Binder design against a DUF721 domain-containing protein from Acidobacteriota bacterium

Target sequence: MQSTRQDLQSLARHLLRNAAPEEAVVLVWPLVCGTAVAERARAVAFENETLRVAVPDKGWQSQLESFTPQYLHRLSNLAGVVVKRVSYEIAPASGKAVSGSL
Starting antibody Fv, VH and VL: VH: EVQLVESGGGLVKPGGSLRLSCAASGFTFSYNWMNWVRQAPGKGLEWVGRIKTKSSGAPTDYAAPVKGRFTISRDDSKNTLYLQMNSLKSEDTAVYYCTTNPIDDDDGPIVSYWGQGTLVTVSS VL: QSVLTQPPSVSGAPGQRVTISCTGSSSNTEISGFLYWYQQLPGTAPKLIIYGGDNRPSGVPDRFSASKSGPSASLAITGLQAEDEADYYCQSPDNSLDVPIVFGTGTKVTVL

Predicted starting complex, target first:
Amino acid sequence: MQSTRQDLQSLARHLLRNAAPEEAVVLVWPLVCGTAVAERARAVAFENETLRVAVPDKGWQSQLESFTPQYLHRLSNLAGVVVKRVSYEIAPASGKAVSGSL
Amino acid sequence: EVQLVESGGGLVKPGGSLRLSCAASGFTFSYNWMNWVRQAPGKGLEWVGRIKTKSSGAPTDYAAPVKGRFTISRDDSKNTLYLQMNSLKSEDTAVYYCTTNPIDDDDGPIVSYWGQGTLVTVSS
Amino acid sequence: QSVLTQPPSVSGAPGQRVTISCTGSSSNTEISGFLYWYQQLPGTAPKLIIYGGDNRPSGVPDRFSASKSGPSASLAITGLQAEDEADYYCQSPDNSLDVPIVFGTGTKVTVL
């Protein structure tokens, strides 16, 4: 059985090799929340020890709020900086199939 | 192995009280919001209430039919969720489940844990 | 006290496709894209088969899929098998301050 934890640690090291601390938290968000959640809940910025995450609707916000204690522990571990809060903001996505969303 | 085990169900007269317990193991109970859900015989699932984490002050929310009569609490040192049911009515007859939909600690996908349920019968 | 309406029953022959709708009761109220779908076999607790609107947990066959279009969500079961005979519930948060958990009315799937 493949060790998902080892893969995440390797990927986190690669992503963080040249990243500023503020960028590190944003870059590791998909590793913390998983690919399925990351497709709809996008990390926007990290500032004032708070990660801002854009979500499609109020139900998404409510569900991710329930996961926030786990998110905070995993973010701080992988990013190597203190993350005290995750804040969620509603910003309806244009759709996950839109390739120009960057 | 994750387990949620409800207990405390039984037969009670209208107006009576019961206290249900839910013993949790195999996951980090203190990080998770916990829910009570009930199912009357032959009927659908009905949310009863929720308690958030102790770190957030353990705030609770209740469905309208039980508000003021039911109280949810948690003891994180014992990994146990409670439901105190007062002023019971025949409409409260159901199987009561404790449940939570946490993130899998190792992989990050969402999982769902349910107990086997405990039957509460309110009958005169 | 459910605000999510599902058909009471659907049926299909083995190998066929069935769909189950889940629709908010208020006009113009869009349901959350963060939906759960549960399967409940007779005499057992519900089991999660879809989360986040369209994602399958590990161990759930890919013949289960879900989608959302406007005020309505849908669960599809393809390649219907005898073991799929069960009750199915959607679940979504309501648009209240603390976003209570709301279950759909439930759908019995019968395999003919």

All structures and all effects on binding given here come from a structure prediction model; none was measured in a laboratory. Antibody residues are numbered sequentially along each chain.

1. Against the best design so far, here the starting antibody, VH Y31D + VH D107N + VH G108D + VL Y51M likely loses on predicted binding, by a wide margin. VH Y31 had packed against target P69, Q70 and H73, and VL Y51 against target A36, while VH D107 and G108 made only slight contacts near target R74. The model finds no dependable placement for the variant. Aspartate at VH 31 has no aromatic ring to cover that patch, which may contribute. The starting design is kept.

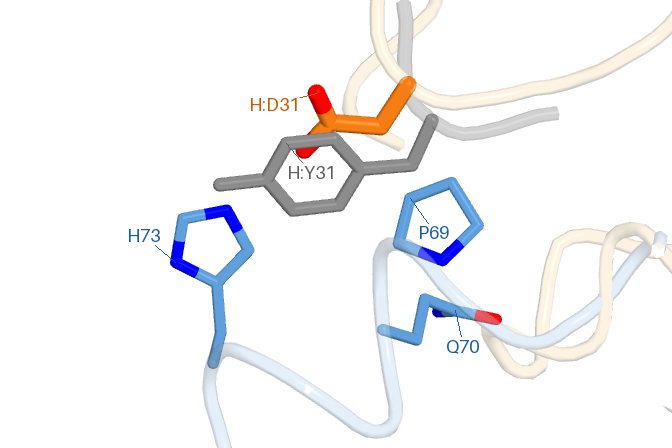
VH Y31D laid onto the earlier design's pose, with the old side chain in gray, the new one in orange and target residues P69, Q70 and H73 in blue. Throughout, dashed lines are the polar contacts of just the one model drawn; the discussion ignores those that don't recur across predictions.

2. With VH Y31W + VH N101M + VH I103L + VL P93Y in place, the binder is predicted to underperform the best design so far by a wide margin. Before the change, VH Y31 covered target P69, Q70 and H73, VH I103 packed on target F67, Q70 and Y71 with a backbone hydrogen bond to Q70, and VL P93 sat against target G59. No reliable pose emerges afterwards. Tryptophan is also aromatic, so losing aromaticity at VH 31 cannot be the reason, and the contacts do not reveal another. The starting design still stands.

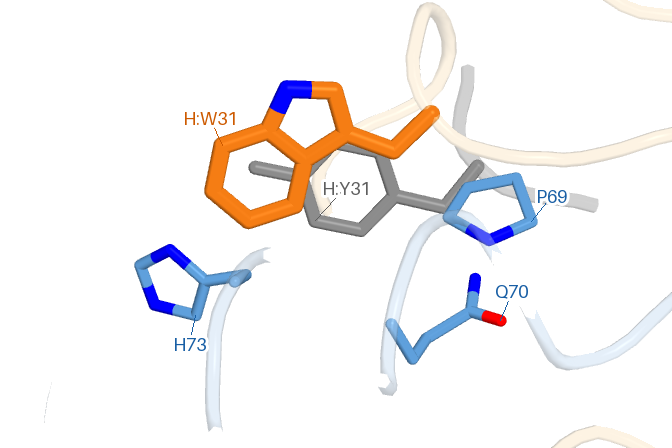
VH Y31W beside target residues P69, Q70 and H73.

3. Basically, VH W33Y + VH P102N + VH I103V pushes predicted binding upward. VH W33 had packed on target E65 and S66; Y33 still packs on S66, and its side chain hydrogen-bonds to the backbone of E65. VH N102 forms a hydrogen bond to target Q70, where P102 made only slight contact. VH V103 keeps every contact of the isoleucine, and the unchanged VH N101 now packs on target F67. The new polar side chains probably help by adding hydrogen bonds, though the three substitutions are not separated. This variant becomes the best design so far.

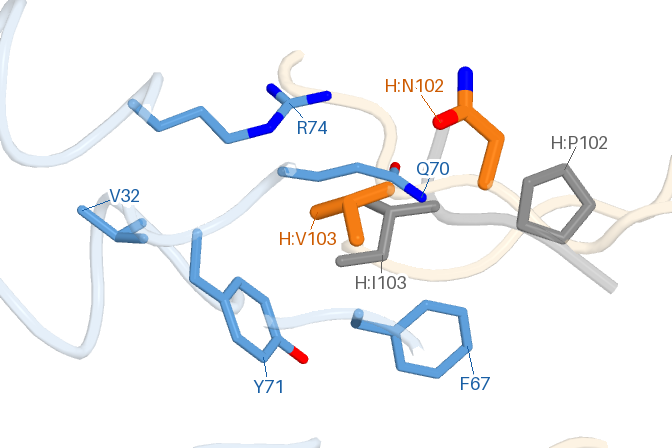
VH I103V and VH P102N with target residues V32, F67, Q70, Y71 and R74.

4. It is VH Y31Q + VH D104S + VL F34Q + VL Y51W whose consequences for binding are reported here: predicted binding worsens. VH Q31 keeps a hydrogen bond to target H73, and VH S104 gains a backbone hydrogen bond to target R74. VL F34 had packed on target W60 and Q63; Q34 packs on G59 and W60 and hydrogen-bonds to Q63. VL W51 reaches target V37, W60 and Q63. However, the whole pose shifts, and VL G33 loses its backbone hydrogen bond to target D57 while VL N55 leaves target A36. Those light-chain losses may outweigh the gains. The variant from paragraph 3 remains the reference.

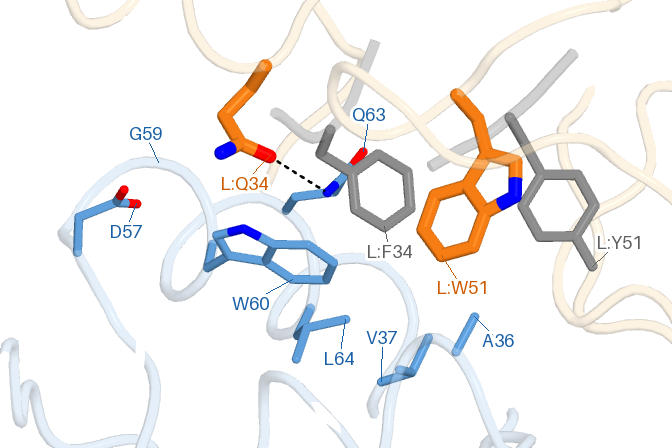
VL F34Q and VL Y51W with target residues A36, V37, D57, G59, W60, Q63 and L64.

5. The binder with VL S32I + VL Y36A + VL P100V should, by prediction, bind the target far less avidly than the best design so far. VL S32 had hydrogen-bonded to target D57, and VL Y36 had both packed on and hydrogen-bonded to target Q63; VL P100 only grazed Q63. The variant has no trustworthy pose. Isoleucine and alanine side chains cannot form hydrogen bonds, so both polar contacts would be forfeited, a plausible part of the loss. The reference does not change.

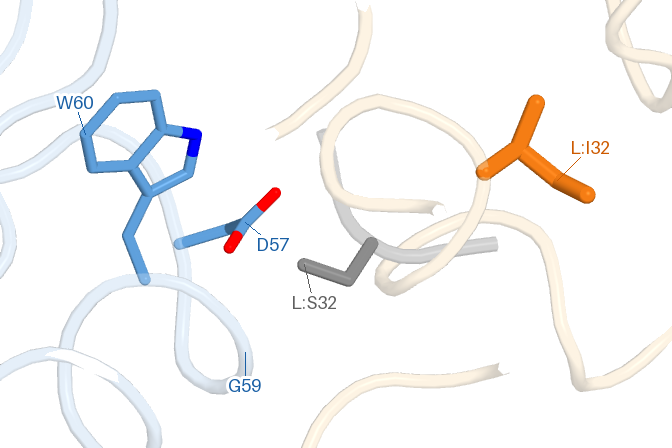
VL S32I laid onto the earlier design's pose, with target residues D57, G59 and W60.

6. In the VH N32A + VH N102R + VH D104S + VL N95D variant, recognition of the target is predicted to be improved over the best design so far. VL N95 had only brushed target K58 and G59; D95 packs on K58, and its side chain hydrogen-bonds to the backbone of G59. VH S104 gains a backbone hydrogen bond to target R74. VH R102 packs on target Q70 instead of hydrogen-bonding to it, VH A32 gives up a slight contact with Q70, and VH N101 no longer packs on F67. Aspartate's negative charge plausibly suits the lysine, but no substitution is isolated. This variant is carried forward as the best design so far.

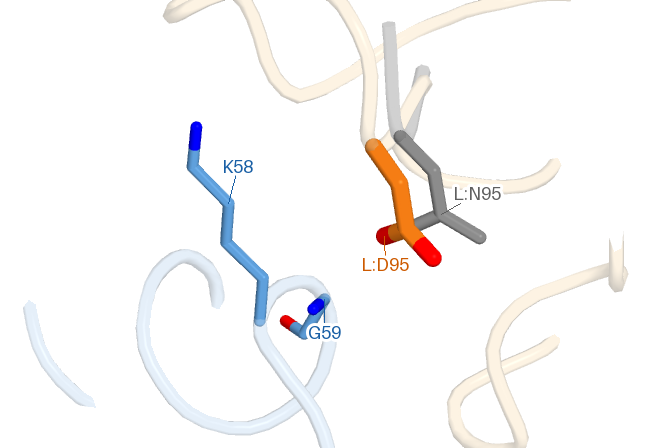
VL N95D with target residues K58 and G59.

7. Against the best design so far, VH Y31T + VL G33M + VL G52L + VL D98E likely loses on predicted binding. VH Y31 had packed on target P69, Q70 and H73 and hydrogen-bonded to H73; T31 reaches only P69. VL M33 keeps the backbone hydrogen bond to target D57 and adds packing on P56 and W60, and VL L52 packs on target A36, V37 and W60. VL E98 loses a slight contact with target K58, while VH N101 regains F67. The smaller, non-aromatic threonine may cost more than the added hydrophobic contacts return. The paragraph 6 variant is retained.

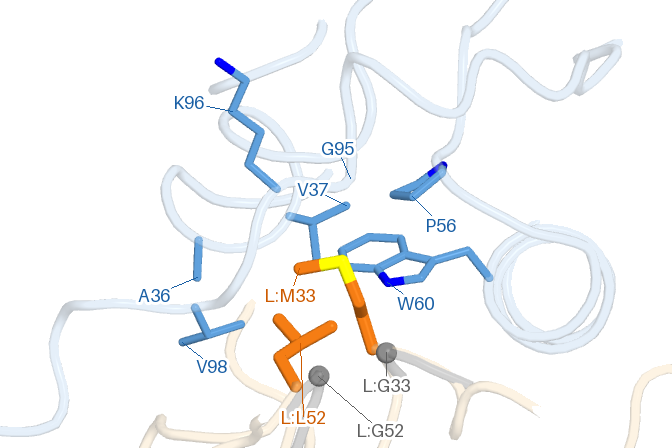
VL G33M and VL G52L with target residues A36, V37, P56, W60, G95, K96 and V98.

8. With VH R102P + VH V103I + VH S104D + VL D95S in place, the binder is predicted to underperform the best design so far. The three VH substitutions restore starting residues. VH P102 makes only slight contact with target F67 and Q70, VH I103 matches the valine's contacts, and VH D104 loses the backbone hydrogen bond to target R74. VL S95 drops the hydrogen bond to the backbone of target G59 and merely grazes K58, although VL Y51 now packs on A36. Serine lacks aspartate's charge, which may weaken the contact with K58. The variant is set aside.

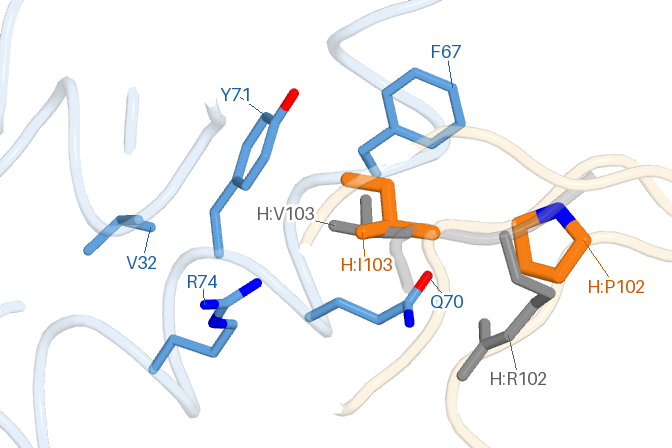
VH V103I and VH R102P with target residues V32, F67, Q70, Y71 and R74.

9. Basically, VH D105E + VL F34Y + VL N55W pushes predicted binding sharply downward. VL Y34 still packs on target W60 and Q63, as F34 did, and VL W55 extends the packing on target A36 to R40 and W60. VH E105 keeps a slight contact with target R74 but loses one with R5, and VH Y31 no longer packs on Q70. These modest losses do not account for so large a drop. The best design so far is unchanged.

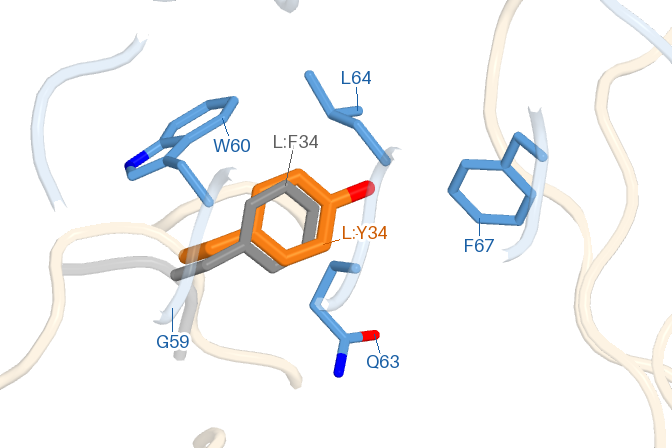
VL F34Y with target residues G59, W60, Q63, L64 and F67.

10. It is VH V103D + VH D107S + VL Y36S + VL P100L whose consequences for binding are reported here: predicted binding worsens. VH D103 forms a salt bridge with target R74 and a hydrogen bond to Y71, and keeps its backbone hydrogen bond to Q70 while adding one to R74; packing on F67 and Y71 persists. VH S107 hydrogen-bonds to the backbone of target L31. On the light chain, S36 loses both the packing and the hydrogen bond that Y36 made with target Q63, and P93 also leaves Q63. Serine is probably too small to replace the tyrosine there. The earlier design holds its place.

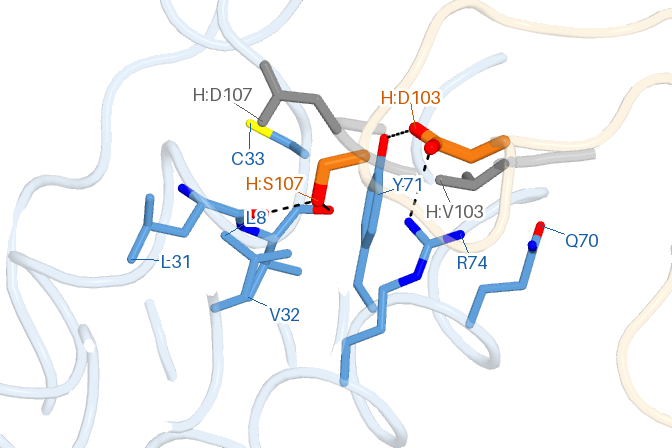
VH V103D and VH D107S with target residues L8, L31, V32, C33, Q70, Y71 and R74.

11. The binder with VH D105V + VH D106S + VL S32A + VL G52Y should, by prediction, bind the target far less avidly than the best design so far. VL S32 had hydrogen-bonded to target D57. The other three positions made slight contacts: VH D105 with target R5 and R74, VH D106 with T4 and L8, and VL G52 with W60. The model cannot place the variant with confidence. Alanine cannot replace the serine's hydrogen bond, a possible factor among four changes. Nothing is carried forward.

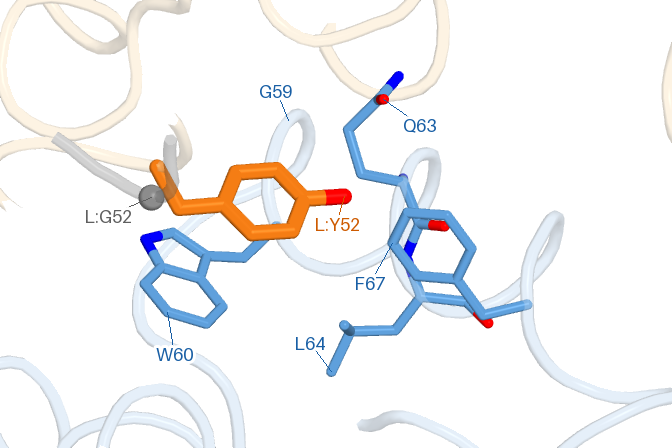
VL G52Y laid onto the earlier design's pose, with target residues G59, W60, Q63, L64 and F67.

12. In the VH Y31R + VH S104R + VH I110G + VL G33Q variant, recognition of the target is predicted to be much poorer than in the best design so far. The original residues contributed packing and a hydrogen bond from VH Y31 around target H73, backbone hydrogen bonds from VH S104 to target R74 and from VL G33 to target D57, and packing of VH I110 on target F67. No credible pose remains. Glycine has no side chain to cover F67, which may be one cause. The reference stays in place.

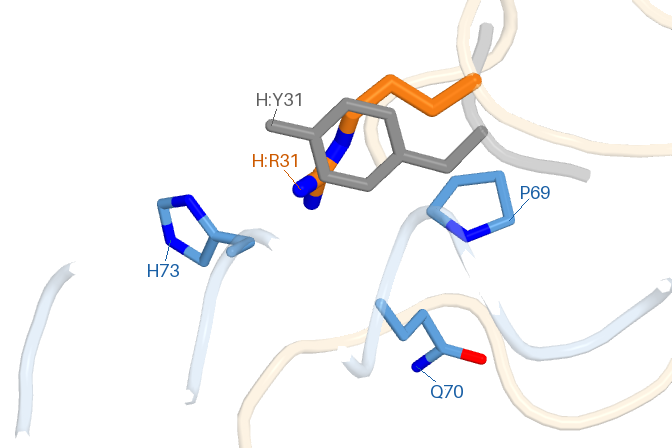
VH Y31R laid onto the earlier design's pose, with target residues P69, Q70 and H73.

13. Against the best design so far, VL F34L + VL Y36T + VL D54E likely loses on predicted binding, by a wide margin. VL L34 still packs on target W60 and Q63, but T36 loses the tyrosine's packing and hydrogen bond with Q63. VL E54 loses the salt bridge that D54 made with target R40, despite carrying the same charge. VL S32 and G33 also lose their hydrogen bonds to target D57, while VH N101 gains F67. Together, the lost polar contacts plausibly explain the decline. The variant is not adopted.

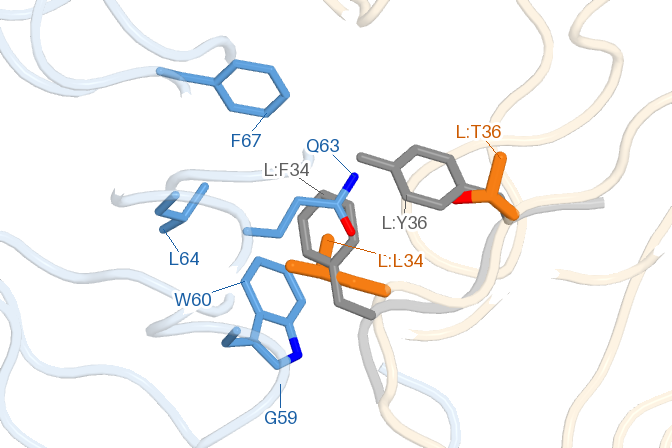
VL F34L and VL Y36T with target residues G59, W60, Q63, L64 and F67.

14. With VH D107F + VH G108S + VL F34I in place, the binder is predicted to underperform the best design so far by a wide margin. VH F107 packs on target T4. VH S108 packs on C33 and hydrogen-bonds to R74 and to the backbones of L31 and V32, all on the target. VL I34 retains the packing on target W60 and Q63, and VH N101 gains F67. Against this, VH Y31 loses its hydrogen bond to target H73 and VL D54 its salt bridge with R40. The contacts alone do not explain the size of the drop. The best design so far persists.

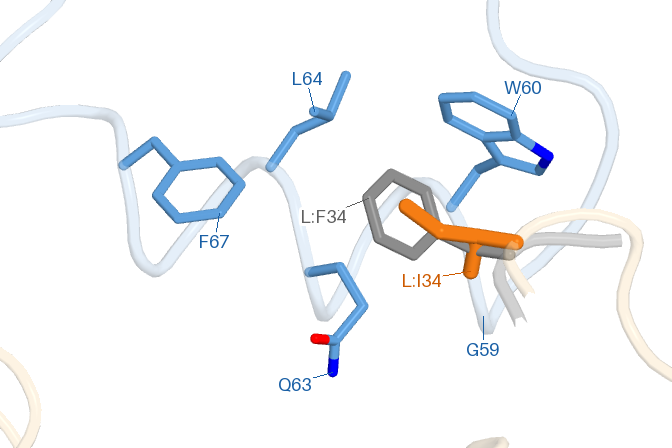
VL F34I with target residues G59, W60, Q63, L64 and F67.

15. Basically, VH Y31T + VH D107T + VL F34Y + VL N55W pushes predicted binding sharply downward. VH T31 packs only on target P69, losing Q70 and H73 along with the hydrogen bond to H73. VH T107 packs on target L31, VL Y34 keeps W60 and Q63, VL W55 keeps A36, and VH N101 gains F67. The shorter threonine at VH 31 accounts for the visible losses and may be part of the reason. The reference is again unchanged.

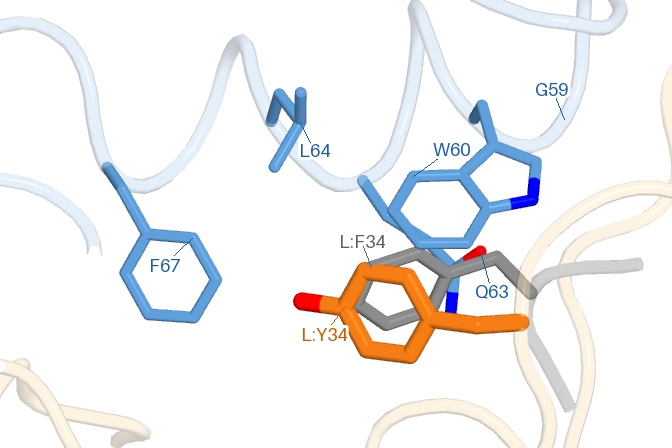
VL F34Y with target residues G59, W60, Q63, L64 and F67.

16. It is VH R102W + VH I110W + VL G52Y whose consequences for binding are reported here: predicted binding worsens greatly. VH W102 packs on target Q70 as R102 did, VH W110 extends the packing on F67 to V37 and L64, and VL Y52 packs on target A36 and V37. VH N101 also gains F67. Meanwhile VL D54 loses its salt bridge with target R40, and VL N55 leaves A36. The three bulky aromatic side chains may disturb these neighboring contacts. The variant is not carried forward.

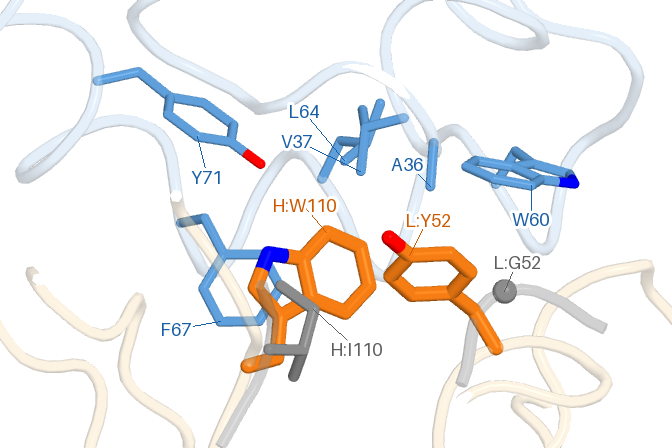
VH I110W and VL G52Y with target residues A36, V37, W60, L64, F67 and Y71.

The best design overall is the variant from paragraph 6, predicted to bind far better than the starting antibody. It differs from the start by VH N32A + VH W33Y + VH P102R + VH I103V + VH D104S + VL N95D.

Final design, VH and VL: VH: EVQLVESGGGLVKPGGSLRLSCAASGFTFSYAYMNWVRQAPGKGLEWVGRIKTKSSGAPTDYAAPVKGRFTISRDDSKNTLYLQMNSLKSEDTAVYYCTTNRVSDDDGPIVSYWGQGTLVTVSS VL: QSVLTQPPSVSGAPGQRVTISCTGSSSNTEISGFLYWYQQLPGTAPKLIIYGGDNRPSGVPDRFSASKSGPSASLAITGLQAEDEADYYCQSPDDSLDVPIVFGTGTKVTVL

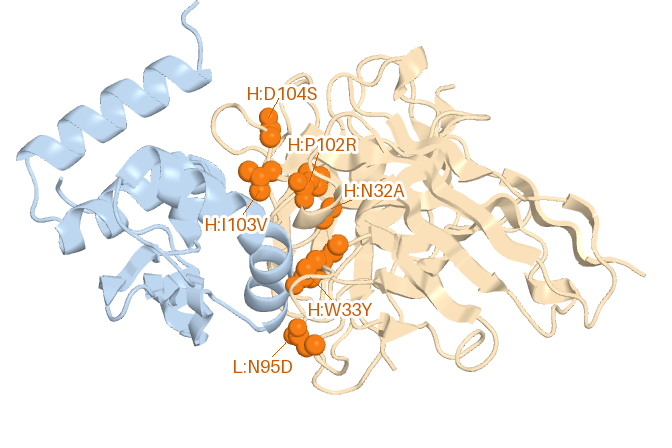
The whole final complex, with the target in pale blue, the binder in pale orange and the side chains that differ from the start as orange spheres.

What this target wants from a binder

The predictions favor a heavy chain that covers the target's F67 to H73 stretch. Tyrosine at VH 31 suits P69, Q70 and H73; aspartate, tryptophan, glutamine, threonine and arginine there all occur in losing variants. Tyrosine at VH 33 serves E65 and S66. At VH 103, valine is favored beside F67, Q70 and Y71, although isoleucine makes the same contacts. Isoleucine at VH 110 covers F67, and both glycine and tryptophan there accompany large losses. Arginine at VH 102 and serine at VH 104 belong to the best design, but serine at 104 also appears in a losing variant.

On the light chain, the predictions favor small residues at VL 32 and 33, where serine and a glycine backbone hydrogen-bond to D57. They favor phenylalanine at VL 34 against W60 and Q63, and tyrosine at VL 36 for packing and hydrogen bonding with Q63. Aspartate suits VL 54 near R40 and VL 95 near K58, while asparagine at VL 55 fits A36 better than tryptophan does in the variants tried.

What to avoid is replacing these residues with side chains that drop their polar contacts, or adding bulk merely to gain contact area: several variants gain contacts and are still predicted to bind worse. The contact between VH N101 and F67 is likewise a poor guide, since it appears in stronger and weaker variants alike. Every variant combines several substitutions, so these preferences remain provisional for any single position.